User: How can a binder grip a surface where opposite charges sit right beside nonpolar side chains? My target is a GntR C-terminal domain-containing protein from Burkholderiales, and the binder is a nanobody.

Target: MHIEIDTFRQSIRHGDAAWRTRLQQAFDELAAVEQPVCAEHRLRWEHLNARFHEALIAAHASPWTLKVLRLLTRHGERYRRYAIGLVDSGRDVHAEHREIFELAMAGLEARAALALEAHIRATPDLLLRAQRDGMKVLPG

Starting nanobody: DVQLQASGGGSVQAGGSLRLSCVASQNINLDRAAGWYRQVPGSQRERVALIYKSYTEYAGSVEGRFTISRDNAKNSIYLQMNNLKPEDSAVYYCRAYHGGSYWGQGTQVTVSS

Folding the sequences together gives this model.
């Protein structure tokens, strides 16, 4: 988590026009499939979600950093799929991604980092709540 | 197809004031991040003011003299420019970050010494 947040701050600080263009493209593609996220397109959503998170850090991430984050993202995808499958999650995931994106594009580094951190933390908290309520967590 | 309409530019003597307005079409929500930029010929646009919810930010060269504000009912942002200086002469643009980068057409501000 700290590596991703720190890399995101550095990307905002040092990103150029090419980085912003790629981030815009990743956001547009993700936005098209998460309003709302539907079951028949869940795998495409997971792919585009991963691409958006990679795009957020791409201006500063090394090839090694991206490889590590892809591995961690695949493990996190299992939990996200369970959380998204919960009928009453209450999350507006598109609004979360939109805020992160807009703050990054406006160069509001500290606020963007806080928004990304809250977004990343929300999935584990949802799974813990589902387990307390006795909700069945199915494997991916 | 996205329309931001900036207005309120003009000529003024140094020390004077102007108020710029920017109205967005109904499909752009200025309640999120928005701002004012300016451009002198031959230079890149520079941001002079940003507003995000209740947070405002200014370029050091205009802080204390310029005030950005927003009227969500009119889907508008404003730039109050006081104590204008000749170096404030530029074409001023509004920008919205609503899911993308949207720019208004510019409005010319000219400050005479």
């Amino acid at each position: 988590m700290h590596i991703e947040i720190d890399t995101f701050r550095q990307s905002i600080r040092h990103g150029d026009a090419a980085w912003r263009t790629r981030l815009q493209q990743a956001f547009d593609e993700l936005a098209a499939v998460e309003q709302p996220v539907c079951a028949e397109h869940r795998l495409r959503w997971e792919h585009l979600n991963a691409r958006f998170h990679e795009a957020l850090i791409a201006a500063h991430a090394s090839p090694w950093t991206l490889k590590v984050l892809r591995l961690l993202t695949r493990h996190g995808e299992r939990y996200r799929r369970y959380a998204i499958g919960l009928v009453d999650s209450g999350r507006d995931v598109h609004a979360e991604h939109r805020e992160i994106f807009e703050l990054a594009m406006a160069g509001l580094e500290a606020r963007a980092a806080l928004a990304l951190e809250a977004h990343i933390r929300a999935t584990p908290d949802l799974l813990l709540r589902a387990q307390r309520d006795g909700m069945k967590v199915l494997p991916g | 197809d996205v329309q931001l309409q900036a207005s309120g530019g003009g000529s003024v003597q140094a020390g004077g004031s102007l108020r710029l307005s920017c109205v967005a079409s109904q499909n752009i929500n200025l309640d999120r991040a928005a701002g004012w930029y300016r451009q002198v010929p031959g230079s890149q646009r520079e941001r002079v003011a940003l507003i995000y919810k209740s947070y405002t930010e200014y370029a050091g060269s205009v802080e204390g003299r310029f005030t950005i504000s927003r009227d969500n009912a009119k889907n508008s942002i404003y730039l109050q420019m006081n104590n204008l200086k000749p170096e404030d002469s530029a074409v001023y643009y509004c920008r919205a970050y609503h899911g993308g980068s949207y720019w208004g057409q510019g409005t010319q501000v000219t400050v005479s010494s």

Reply: It has to cover the leucines, methionine and alanine of this mostly helical site while leaving the nearby glutamates and arginines either paired or in water. Every structure and binding effect here comes from computation, not experiment. Numbering runs sequentially along each chain, without an antibody scheme.

User: Binder Tyr52, in CDR2, hydrogen-bonds to target Glu99 and rests against Leu103, Leu108 and Arg111. Does Tyr52 to Arg give better affinity than the starting design has?

Reply: No, far poorer predicted affinity. No reliable binding pose emerges. Losing the ring and bringing a positive charge near target Arg111 may both hurt.

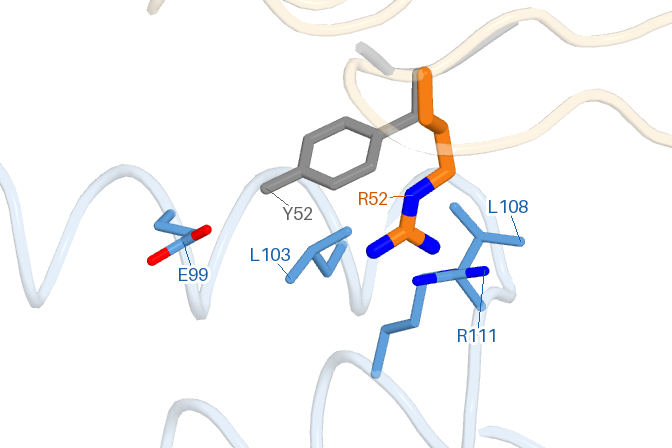
Tyr52 to Arg is overlaid on the earlier pose, with the old side chain gray, the new one orange, and target Glu99, Leu103, Leu108 and Arg111 blue. The close-ups each come from a single predicted structure, whose polar contacts are dashed; a bond that most other predictions lack is treated as absent in the text.

User: Binder Arg32, in CDR1, lies against target Arg98, despite their like charges, and against Glu102, with which it forms a salt bridge. Is Arg32 to Trp a gain, a loss or neutral?

Reply: A large predicted loss. The binder's placement becomes uncertain, plausibly because a bulky neutral ring cannot replace the charge pair.

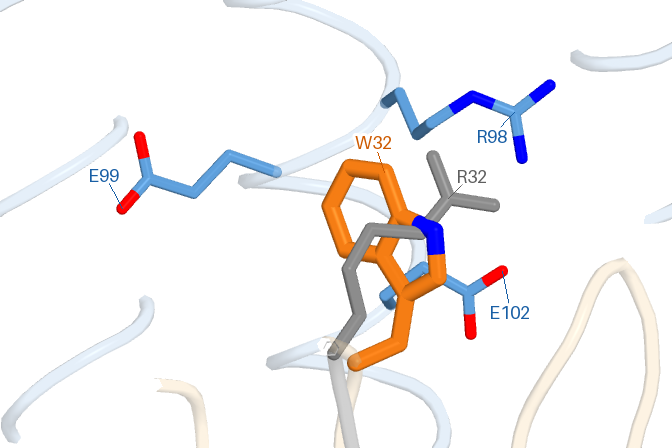
Arg32 to Trp is shown with target Arg98, Glu99 and Glu102.

User: Binder Leu50, in CDR2, touches target Leu108. Does Leu50 to Gly, with Arg32 to His at the salt bridge, improve binding?

Reply: No, predicted binding worsens, with no dependable pose. Either the missing charge or the missing nonpolar side chain could be responsible.

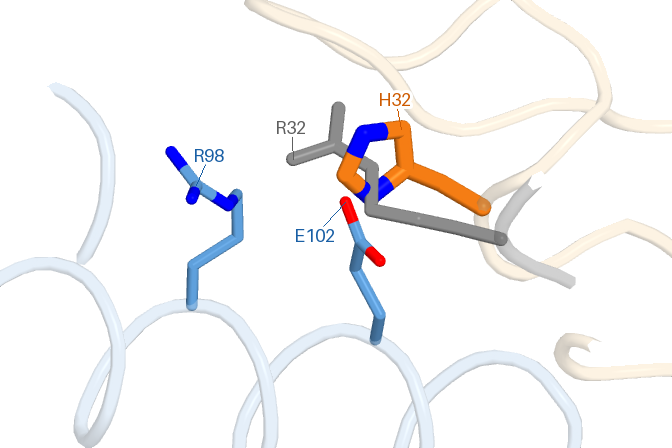
Arg32 to His is shown with target Arg98 and Glu102.

User: In CDR3, Tyr97 contacts target Met105 and Ala106, and the Gly99 backbone hydrogen-bonds to target Gln24 and Glu102. Binder Gly100 grazes target Gln24 and Phe101, while binder Ser101 grazes that glutamine. Do Tyr97 to His, Gly99 to Thr, Gly100 to Leu and Ser101 to Asn leave the target bound more firmly?

Reply: No, less firmly in the prediction. Without a trustworthy pose, the contacts cannot explain which replacement matters.

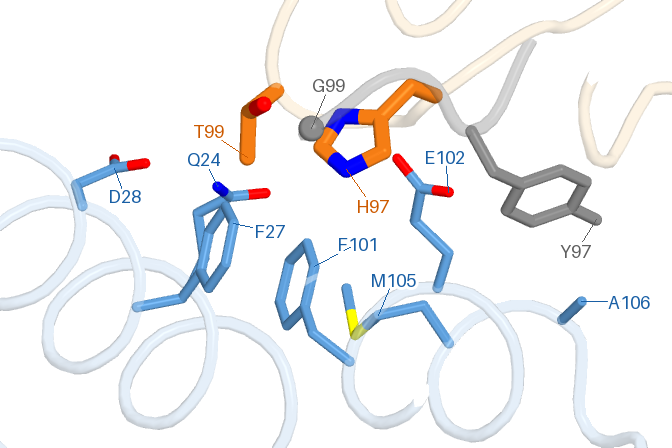
Gly99 to Thr and Tyr97 to His are overlaid on the earlier pose beside target Gln24, Phe27, Asp28, Phe101, Glu102, Met105 and Ala106.

User: Return to binder Tyr52, with its bond to target Glu99 and its leucine and arginine contacts. True or false: Tyr52 to His strengthens binding.

Reply: True, predicted binding improves, making this the best design so far. His52 hydrogen-bonds to both target Glu99 and Arg111 and still touches Leu103. Binder Glu57 now meets target Leu108, while binder Arg32 loses its packing against target Glu102 but keeps the salt bridge. A compact ring that both donates and accepts hydrogen bonds probably suits a spot between opposite charges.

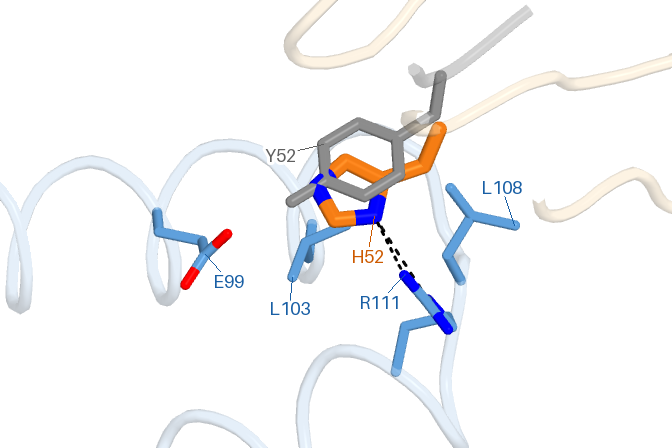
Tyr52 to His is shown with target Glu99, Leu103, Leu108 and Arg111.

User: With His52 kept, binder Leu50 touches target Leu108, and binder Tyr97 covers target Glu102, Met105 and Ala106. Say we make Leu50 to Trp and Tyr97 to Ser. Gain, loss or no real change?

Reply: A large computed loss, leaving no convincing pose. Tryptophan may crowd its neighbours, or serine may leave the target's nonpolar patch uncovered.

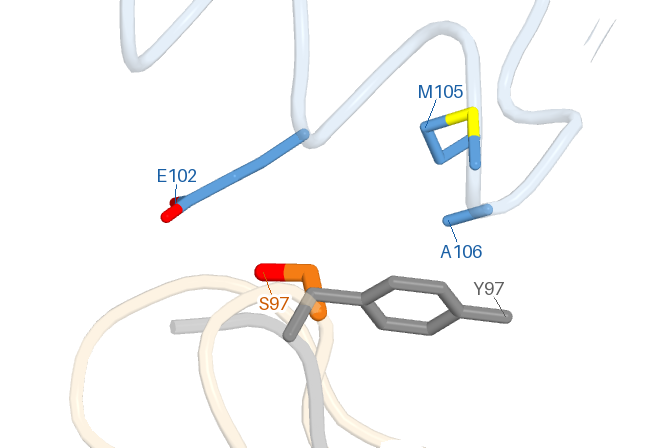
Tyr97 to Ser is overlaid on the earlier pose beside target Glu102, Met105 and Ala106.

User: Take that same Tyr97, plus binder Gly99, whose backbone bonds to target Gln24 and Glu102. Do Tyr97 to Phe and Gly99 to Glu give better affinity than the best design so far has?

Reply: Yes, better predicted affinity, and both carry forward. Phe97 keeps the tyrosine's contacts. The binder's new Glu99 retains the backbone bonds, lies against target Phe27 and Arg98, and forms a salt bridge with that arginine. Binder His52 loses its bond to the target's Glu99. The added charge pair is a plausible cause, though this round does not separate the replacements.

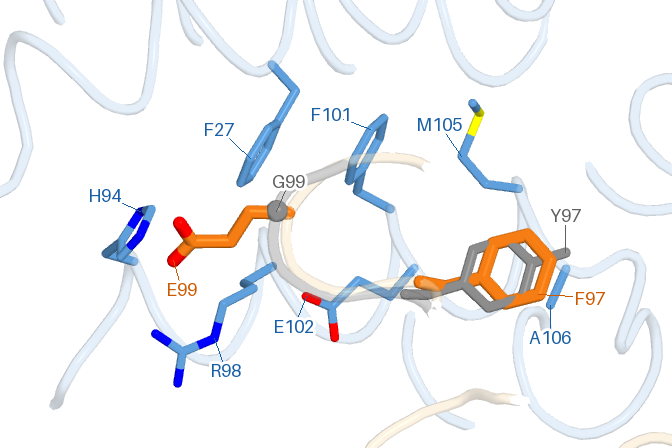
Gly99 to Glu and Tyr97 to Phe are shown with target Phe27, His94, Arg98, Phe101, Glu102, Met105 and Ala106.

User: Binder Thr56, in CDR2, has no lasting target contact. Label Thr56 to Ala as gain, loss or neutral.

Reply: Neutral, as modelled. Alanine makes no lasting contact either, which probably explains the result. Thr56 stays.

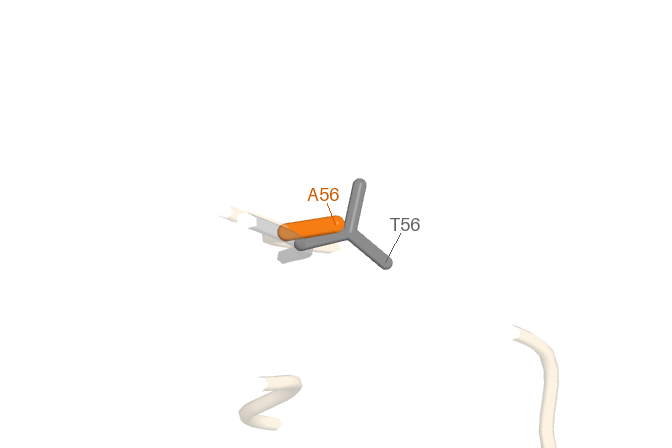
Thr56 to Ala is shown with no target residue near enough to draw.

User: Binder Ile28 and Asn29, in CDR1, also lack persistent contacts. Do Ile28 to Val and Asn29 to Thr improve binding?

Reply: No, they are predicted to be roughly neutral. Neither new side chain engages the target steadily, and the best design so far is unchanged.

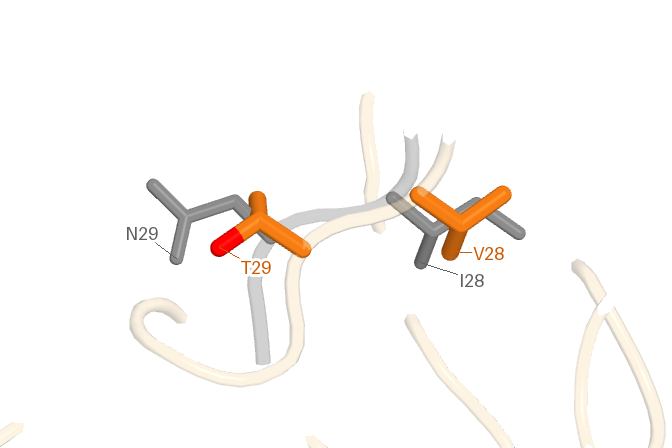
Ile28 to Val and Asn29 to Thr are shown with no target residue within drawing range.

User: Binder Asp31 has no stable target contact, and binder Ala33 only brushes target Glu102 and Ala106. I'm curious whether Asp31 to Ser and Ala33 to Val, together with Ile28 to Val and Asn29 to Thr, hold the target more firmly.

Reply: Yes, more firmly by prediction, and all four are kept. Val33 nestles against target Glu102 and Leu103, while the other three still lack steady contacts. Binder Leu50 gains target Ala106, binder His52 regains its bond to target Glu99, and binder Tyr55 loses target Leu108. Valine filling a small gap seems likeliest, since the replacements at 28 and 29 are neutral on their own, but Ser31 could contribute.

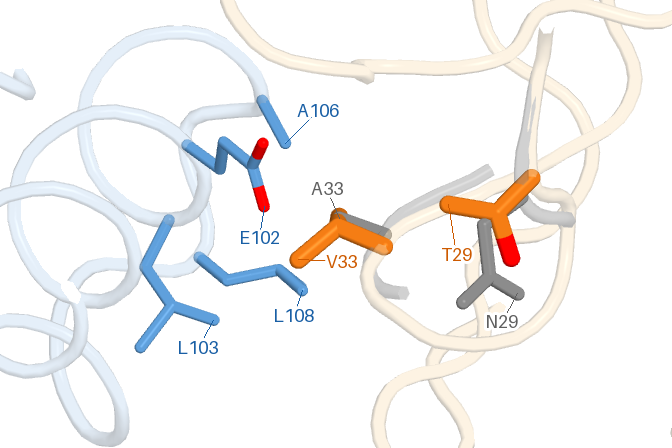
Ala33 to Val and Asn29 to Thr are shown with target Glu102, Leu103, Ala106 and Leu108.

User: Binder Arg32, Val33 and Phe97 now all meet target Glu102, and binder Lys53 forms a salt bridge with target Glu99. True or false: Arg32 to Tyr, Val33 to Leu, Lys53 to Arg and Phe97 to Pro strengthen binding.

Reply: False; expected binding gets much weaker, and the pose is unresolved. Lost charge pairing, crowding by leucine or loop distortion by proline could each play a part.

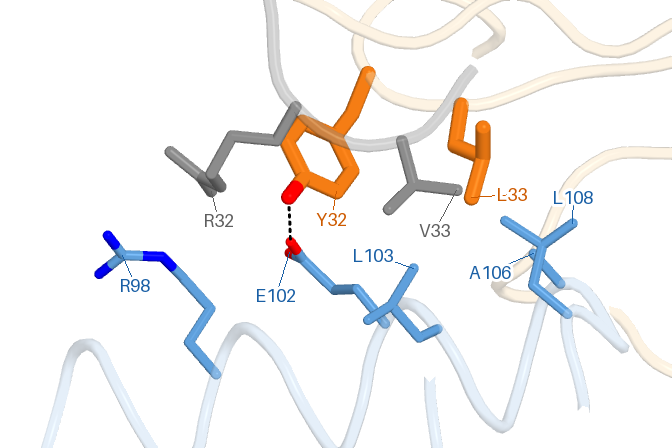
Val33 to Leu and Arg32 to Tyr are shown with target Arg98, Glu102, Leu103, Ala106 and Leu108.

User: Say we make only Arg32 to Tyr, where arginine touches target Arg98 and pairs with Glu102. Gain, loss or no real change?

Reply: A predicted loss. Tyr32 leans on both residues but forms no salt bridge, and binder Glu99 gains a hydrogen bond to target His94. As with tryptophan, a ring seems a poor substitute for the charge.

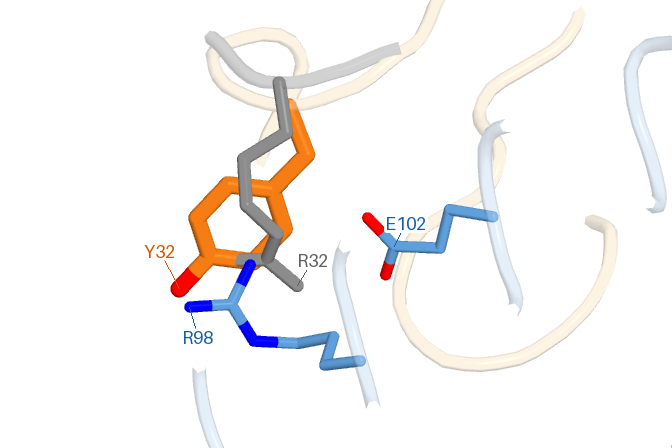
Arg32 to Tyr is shown with target Arg98 and Glu102.

User: Binder Arg32 and Lys53 pair with target Glu102 and Glu99, respectively. Binder Leu50 touches target Ala106 and Leu108, and binder Tyr55 touches target Arg111. Do Arg32 to His, Leu50 to Ile, Lys53 to Asp and Tyr55 to Gln give better affinity?

Reply: No, far poorer computed affinity. His32 touches target Arg98 and hydrogen-bonds to Glu102, Ile50 keeps only target Leu108, and Gln55 still meets target Arg111. Asp53 forms a salt bridge with that arginine but sits near the target's negative Glu99. This repulsion and the loss of both original charge pairs may outweigh the new bonds.

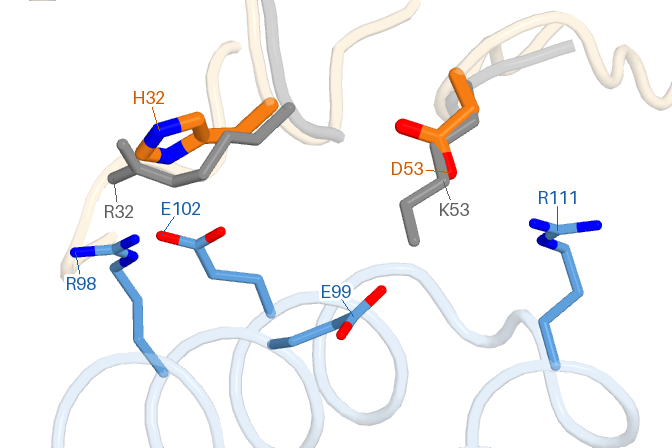
Arg32 to His and Lys53 to Asp are shown with target Arg98, Glu99, Glu102 and Arg111.

User: Consider those two salt bridges again, along with binder Val33 against target Glu102 and Leu103, and binder Gly100 skimming target Gln24 and Phe101. How would you label Arg32 to Asn, Val33 to Asp, Lys53 to Arg and Gly100 to Ala together?

Reply: A large predicted loss, with no well-defined pose. Removing a positive charge and adding a negative one beside target Glu102 is a possible cause.

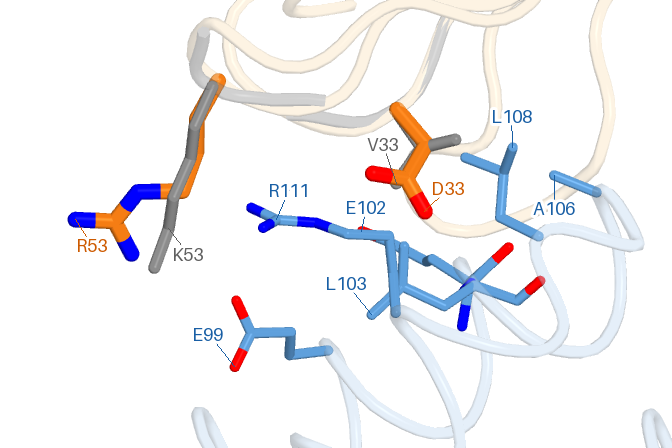
Val33 to Asp and Lys53 to Arg are overlaid on the earlier pose beside target Glu99, Glu102, Leu103, Ala106, Leu108 and Arg111.

User: Binder Arg32 pairs with target Glu102, and binder Leu50 covers target Ala106 and Leu108. Do Arg32 to Lys and Leu50 to Met improve binding?

Reply: No, modelled binding worsens. Lys32 remains near the positive target Arg98 but lacks the salt bridge, and Met50 touches only target Leu108. Arginine's reach and forked tip may matter beyond its charge, although methionine could share the blame.

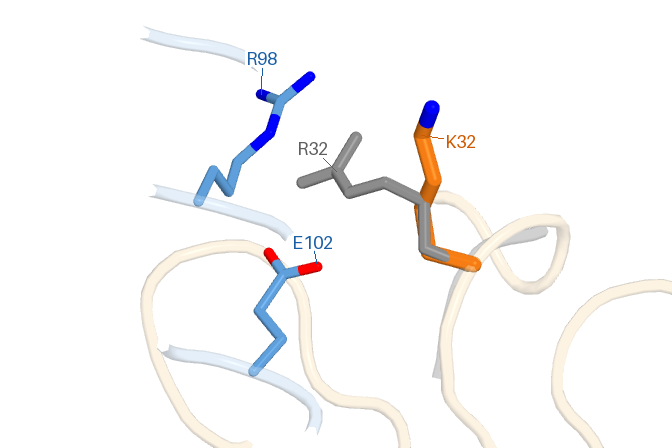
Arg32 to Lys is shown with target Arg98 and Glu102.

User: Which design comes out best overall?

Reply: The one carrying Ile28 to Val, Asn29 to Thr, Asp31 to Ser, Ala33 to Val, Tyr52 to His, Tyr97 to Phe and Gly99 to Glu. It is predicted to bind far better than the start, with a confidently modelled interface.

Final nanobody: DVQLQASGGGSVQAGGSLRLSCVASQNVTLSRVAGWYRQVPGSQRERVALIHKSYTEYAGSVEGRFTISRDNAKNSIYLQMNNLKPEDSAVYYCRAFHEGSYWGQGTQVTVSS

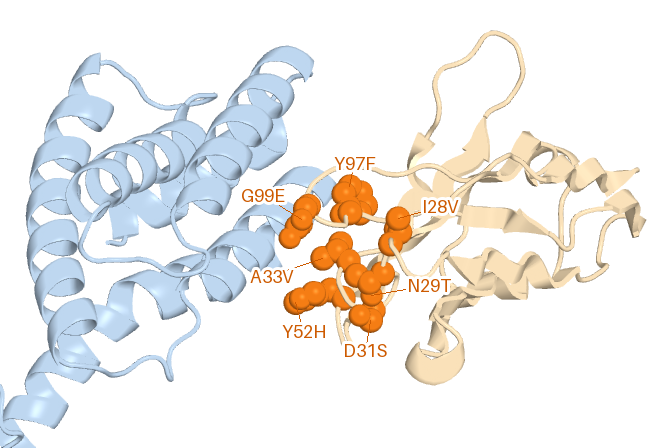
The final complex has the target pale blue, the binder pale orange, and side chains that differ from the start as orange spheres.

User: What does this target want from a binder?

Reply: The predictions favor matched charges: binder Arg32 with target Glu102, binder Lys53 with target Glu99, and binder Glu99 with target Arg98. They also favor a small polar ring at binder position 52, linking target Glu99 and Arg111.

Around these, the preferred design places moderately sized nonpolar side chains at 33 and 50 over target Leu103, Ala106 and Leu108, an aromatic ring at 97 over target Met105, and Tyr55 against target Arg111. Hydrogen bonds join framework Arg47 to the backbone of target Ala106 and Gly107, and the binder's backbone at 99 to target Gln24 and Glu102.

The predictions argue against aromatic replacements for binder Arg32 and against arginine at 52. Less certainly, since these come in combinations, they disfavor acids at 33 or 53, replacing Leu50, and removing the ring at 97. Changes confined to positions without steady target contact offer little.